The binder covered a stretch of exposed β-strand and the neighbouring loops on a conjugal transfer protein from Leuconostoc mesenteroides, a surface that mixes acidic side chains with histidines and leucines. All structures and outcomes were computed rather than measured, with each change in binding reflecting how a structure prediction model judged that variant's interface.

Target sequence, possibly one domain of the protein: TEQDIVGHVGKIDQDHTNNATLASSDKVQDFVKAFSEKYVSSKASDMSLIMKEPEGLEGQYAVKSIDQINVSGSKDNMNIKYLLTLTDTETKLEHSEQITLTVSPKGSTYYVVKMIHTQGGLLN

Starting minibinder, 64 residues: LRRYAYFFLGQGSSYRETEEYFREVLRRMREKGVFSSVRIRRLYEMFGPYPELRRELEEFLRRR

At the start, the binder's strand paired with the target's backbone at S96. Its first helix lay over target L93, and its second ran past target L57, Q60 and H95. Every mutation below was in the binder, and each candidate was built from and compared with the best design so far.

## Candidate 1: Q11G/E45W

Binder Q11, in a loop, had no lasting contact with the target, and E45, in the second helix, only grazed target H117 and T118. Predicted binding was stronger, and both mutations were carried forward. W45 lay against target E97, H117 and Q119, with a backbone hydrogen bond to Q119, while G11 made one to target N124. Replacing an acid near target E97 with a broad ring plausibly helped, but neither mutation was tested alone.

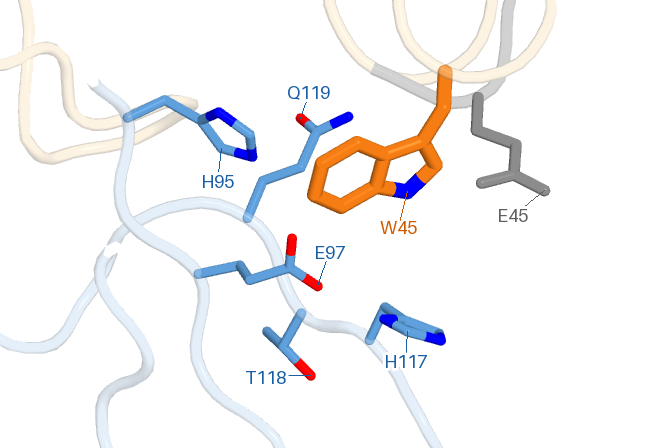
E45W near target E97, H117 and Q119, with the old side chain gray, the new one orange and target residues blue. Each close-up shows one of several predicted models, with close polar atoms joined by dashes; the text follows the consensus of the predictions, so the two can differ.

## Candidate 2: V38A

Binder V38, in the second helix, rested against target L57, E58 and Q60. With alanine there, predicted binding was weaker, so valine stayed. The binder moved, and A38 touched E58 and made a backbone hydrogen bond to Q60 but did not reach L57. A lone methyl group was probably too small to cover this patch.

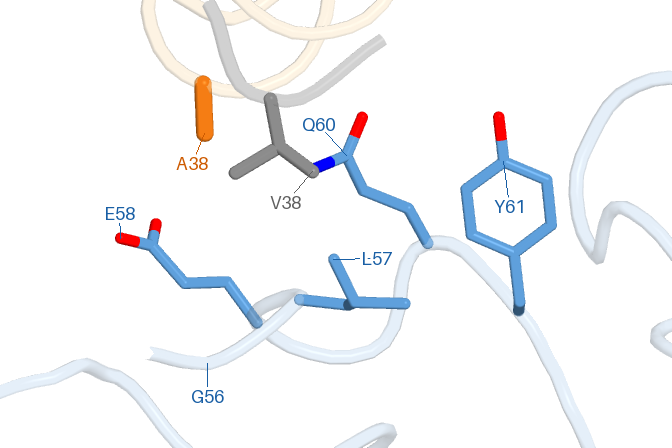
V38A with target L57, E58 and Q60.

## Candidate 3: F8Y/Y21F

Binder F8, in the loop after the strand, touched target L83, S96 and L123. Y21, in the first helix, lay on target L93 and E94 and hydrogen-bonded to the E94 backbone. Predicted binding hardly changed, and neither mutation was kept. In a shifted pose, Y8 retained target L83 and S96 and reached V9 and G10, among others. F21 lost the hydrogen bond but covered target L93, E94 and H95, suggesting that the ring mattered more than its hydroxyl.

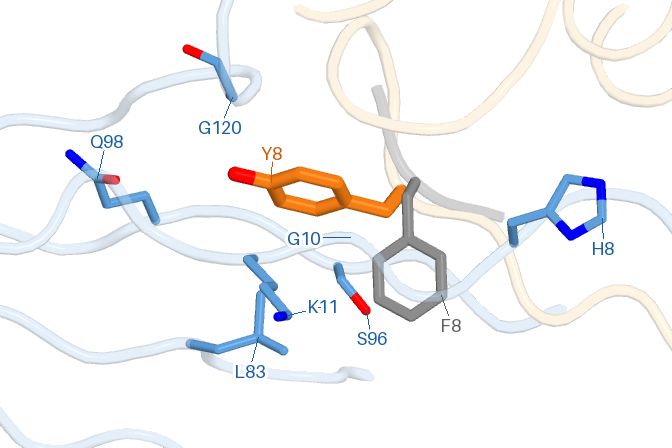
F8Y near target G10, L83 and S96, with the old binder laid onto the new pose.

## Candidate 4: L1G/F8I/L9M

Binder L1 made no regular target contact, and F8 touched target L83, S96 and L123. Loop residue L9 lay against target Q119 and shared a backbone hydrogen bond with G120. The model rated this candidate far less likely to bind, and it was dropped. The binder repositioned, with I8 leaving L83 for target H8, V9 and G10, and M9 lacking the bond to G120. A rearranged loop may have been responsible, though no single mutation could be blamed.

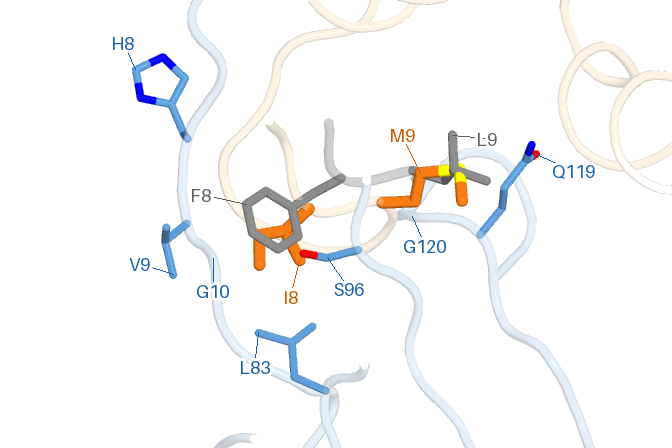
F8I/L9M near target H8, V9 and Q119, with the old binder laid onto the new pose.

## Candidate 5: L9F

Binder L9 touched target Q119 and bonded to the G120 backbone. Phenylalanine left predicted binding about the same and was not adopted. As the binder moved, F9 spread over target T118, Q119 and G120 without that bond, so the added surface may only have offset the loss.

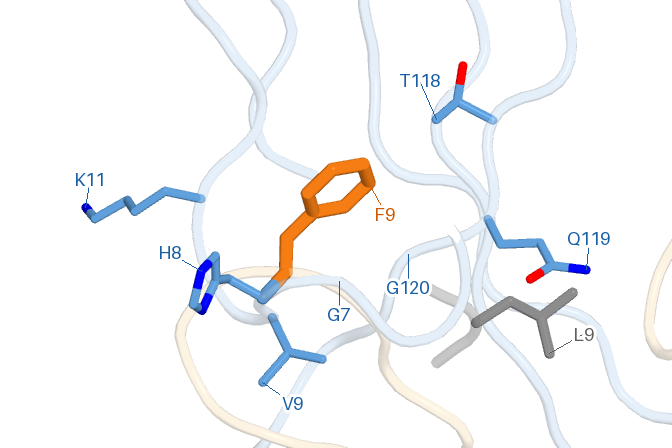
L9F near target T118, Q119 and G120, with the old binder laid onto the new pose.

## Candidate 6: F8N

The ring of binder F8 contacted target L83, S96 and L123. By the model, the asparagine variant was about as likely to bind, and the best design so far stood. N8 touched only target G120, which suggested that the ring's contacts had contributed little.

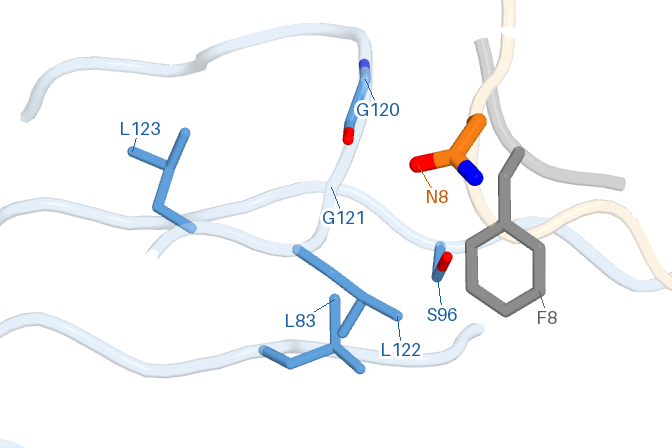
F8N with target L83, S96, G120 and L123.

## Candidate 7: F7Y/R39K

Binder F7, in the strand, lay on target H95 and made backbone hydrogen bonds with E94 and S96. R39, in the second helix, hydrogen-bonded to target Q60, touched E90 and formed a salt bridge with D88. Predicted binding was essentially unchanged, and the pair was set aside. Y7 touched target S96 but lacked the backbone bonds. K39 gave up the hydrogen bonds to Q60 yet formed salt bridges with both D88 and E90, so a long, positive side chain seemed to suit this acidic patch.

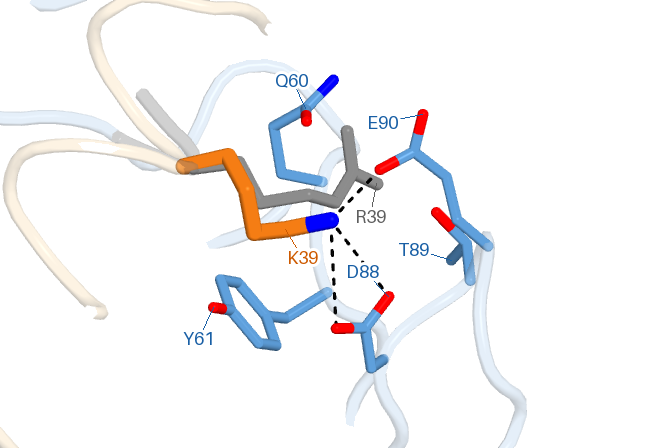
R39K with target Q60, D88 and E90.

## Candidate 8: F8N/L9F/S36T

Binder F8 touched target L83, S96 and L123, and L9 met Q119 and G120. S36, in the loop between the helices, hydrogen-bonded to target Q60. Together these mutations strengthened predicted binding, and all three entered the best design so far. In a new pose, N8 hydrogen-bonded to the backbones of target G10 and G120, while F9 only brushed G120 and G121. T36 kept the bond to Q60 and also pressed against it. Since F8N and L9F had each been neutral alone, the gain could have come from threonine's extra methyl group or from the combination.

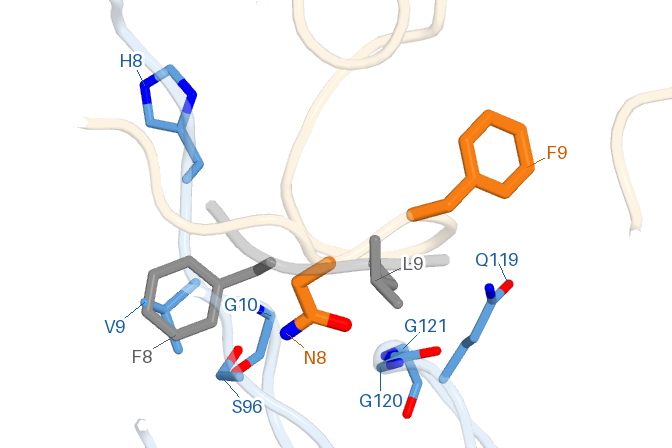
F8N/L9F near target V9, G10 and G120, with the old binder laid onto the new pose.

## Candidate 9: R2Q/R3K/Y21K

Near the binder's N-terminus, R2 formed a salt bridge with target D4, and R3 skimmed D4, I5 and L93. Binder Y21 lay on target L93 and E94. Predicted binding weakened, and the candidate was discarded. The binder shifted, Q2 and K3 held no consistent contacts, and K21 scarcely reached L93. Losing the ring, the salt bridge or both could explain the decline.

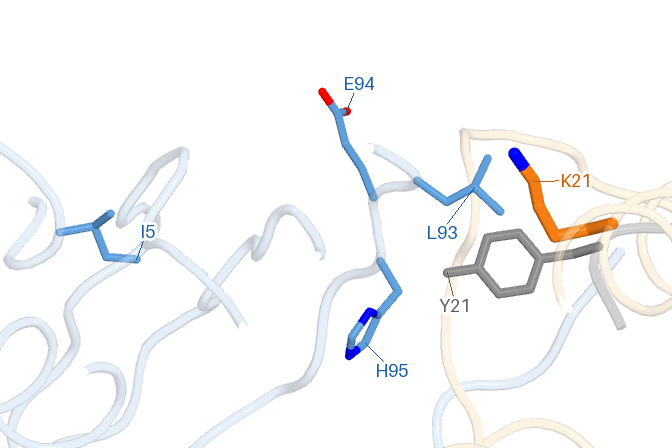
Y21K with target L93, E94 and H95.

## Candidate 10: F9L/G10W

Binder loop residues F9 and G10 made only glancing contact around target G121. The model saw no real difference in binding, so neither mutation went forward. L9 reached target G10, L83, E97 and Q98, and W10 touched I12, D13 and N124 and bonded to the K11 backbone. The contacts did not explain why so much added surface brought no benefit.

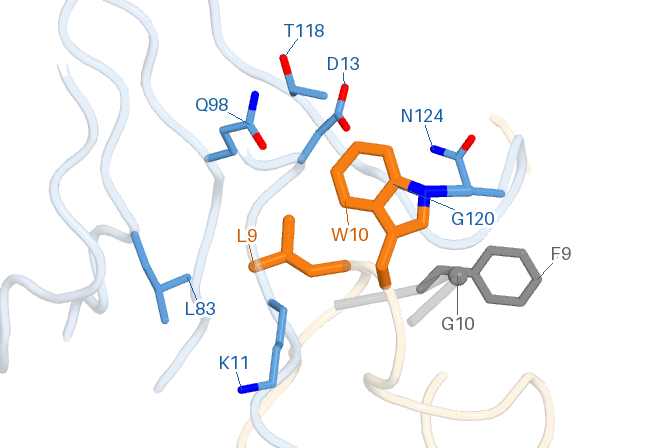
F9L/G10W near target K11, D13, L83 and Q98, with the old binder laid onto the new pose.

## Candidate 11: F7L/R39N

Binder F7 lay on target H95 and paired with the S96 backbone. R39 bonded to target Q60 and D88 and touched Y61 and E90. Predicted binding was much weaker, and both original residues stayed. With the binder displaced, L7 kept the backbone bond but lost H95, and N39 made only faint contact with Q60, Y61 and D88. Asparagine was probably a poor substitute for a long cation, though F7L may have shared the cost.

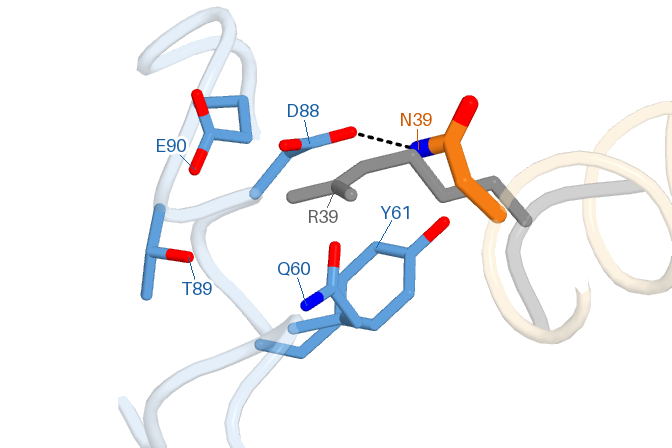
R39N with target Q60, Y61 and D88.

## Candidate 12: Y4W

Binder Y4, in the strand, rested on target L93 and E94. Tryptophan made the design less likely to bind, by the model, and was rejected. The pose changed, W4 merely grazed target G121, and binder R2 lost its salt bridge with target D4. The larger ring apparently did not fit where tyrosine had sat.

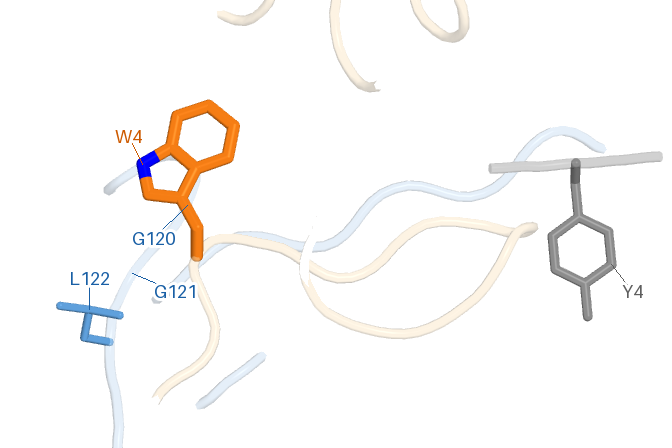
Y4W near target G120, G121 and L122, with the old binder laid onto the new pose.

## Candidate 13: R3F/N8L/Y21I

Binder R3 lightly touched target D4, I5 and L93, N8 bonded to the target backbone at G10 and G120, and Y21 covered target L93 and E94. Predicted binding was far weaker, and none of the three was kept. In the altered pose, F3 brushed target L93 and E94, L8 touched only L83, and I21 had no stable contact. Binder E24 also left target L93. A loosened first helix was a plausible cause, but the mutations' effects could not be separated.

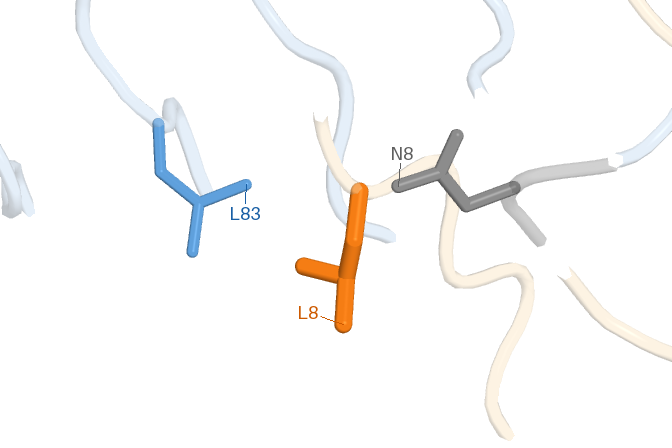
N8L near target L83, with the old binder laid onto the new pose.

## Candidate 14: T18I

Binder T18, in the first helix, had no sustained contact with the target. Isoleucine made the design more likely to bind, by the model, and was carried forward. I18 stayed off the target too, but the binder resettled. Its R3 gained contact with target L93 and a backbone hydrogen bond with E94, and Y4 reached target H95, while R2 lost its bridge to target D4. The effect was presumably indirect, perhaps through better packing within the binder.

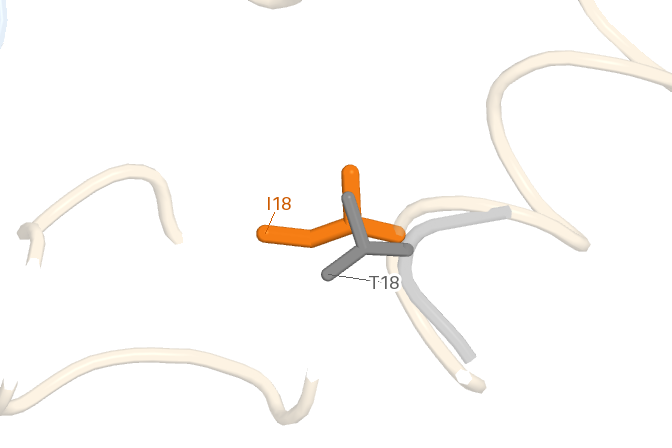
T18I, with no target residue close enough to be drawn.

## Candidate 15: R39I

Binder R39 hydrogen-bonded to target Q60, formed a salt bridge with D88 and touched Y61 and E90. Isoleucine left predicted binding much weaker, so arginine remained. I39 still touched Q60 and Y61 but made none of the polar bonds, and binder R3 lost its backbone bond with target E94. Given that lysine had been tolerated, the missing charge and reach were the likely cause.

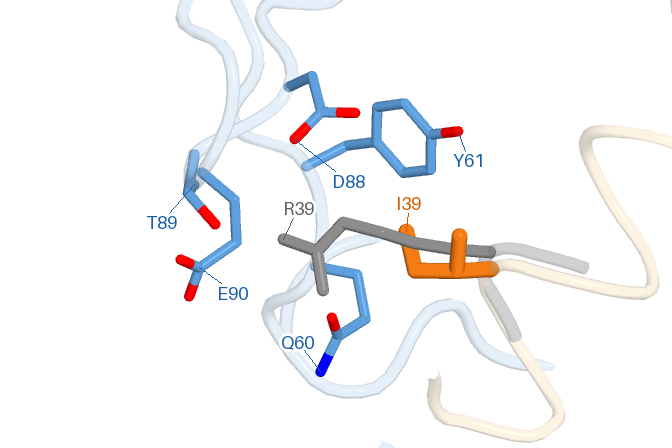
R39I with target Q60, Y61, D88 and E90.

## Candidate 16: E24N/R39L/G48I

Binder E24, in the first helix, touched target L93, and R39 engaged target Q60, Y61, D88 and E90. G48, in the second helix, had no persistent target contact. This candidate was far less likely to bind, by the model, and was abandoned. It could not be placed reliably on the target, so its contacts were unknown. Losing the charge at binder position 39 fitted the earlier pattern, but the other mutations may also have hurt.

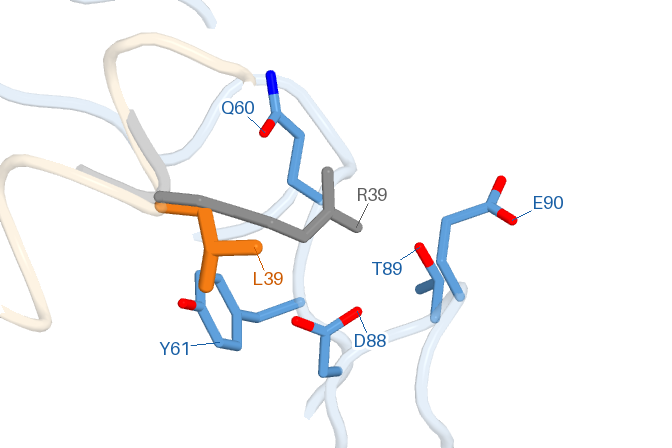
R39L near target Q60, D88 and E90, with the variant laid onto the earlier design's pose.

## Candidate 17: Y21E

Binder Y21 lay across target L93 and E94 and hydrogen-bonded to the E94 backbone. Glutamate weakened predicted binding sharply and was not kept. E21 bonded to target H95 instead, while binder R3 lost target L93 and E94, and Y4 lost its hydrogen bond to target S96. Removing the ring probably uncovered L93, and placing an acid near target E94 may have added repulsion.

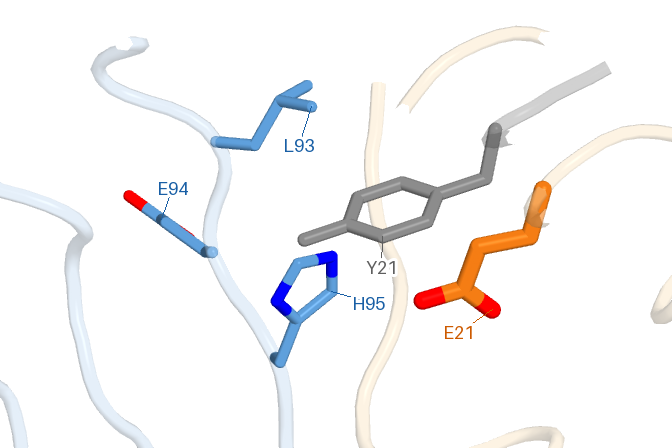
Y21E with target L93, E94 and H95.

## The design and its target

The best design overall was candidate 14, which carried F8N/L9F/Q11G/T18I/S36T/E45W. Its modelled interface was confident, and its predicted binding was far stronger than that of the starting design.

Final sequence: LRRYAYFNFGGGSSYREIEEYFREVLRRMREKGVFTSVRIRRLYWMFGPYPELRRELEEFLRRR

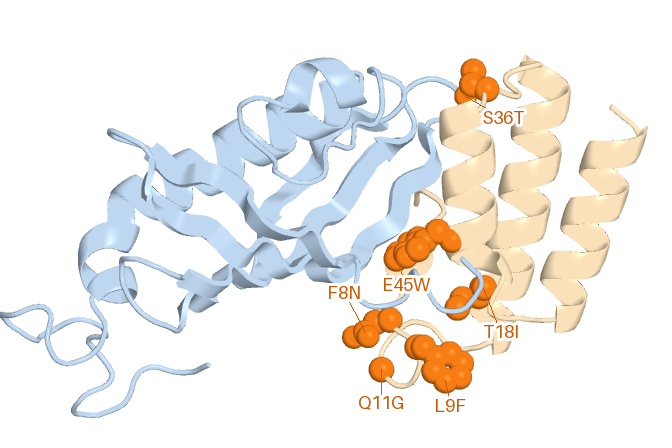
The final complex, with the target pale blue, the binder pale orange and side chains that differ from the start as orange spheres.

The predictions favored a binder that paired its backbone with target E94 and S96 and anchored a helix on either side. At binder position 39 they favored a long, positive side chain facing target Q60, D88 and E90. Arginine served, lysine was tolerated alongside F7Y, and every candidate with a neutral residue there fared far worse. At binder position 21 they favored an aromatic ring over target L93 and E94, with the hydroxyl apparently optional. Binder R28 and R42 also bonded to the target, at T91 and at H95 and E97 respectively, but were never varied.

The model preferred valine to alanine at binder position 38, against target L57, and tyrosine to tryptophan at position 4. Isoleucine at binder position 18 helped without touching the target. Binder W45, against target H117 and Q119, and T36, against target Q60, arrived in improved candidates but were never isolated. Extra bulk at binder positions 9 and 10 brought no predicted gain by itself. Above all, the predictions argued against removing the positive charge at binder position 39 or replacing the ring at position 21 with an acid.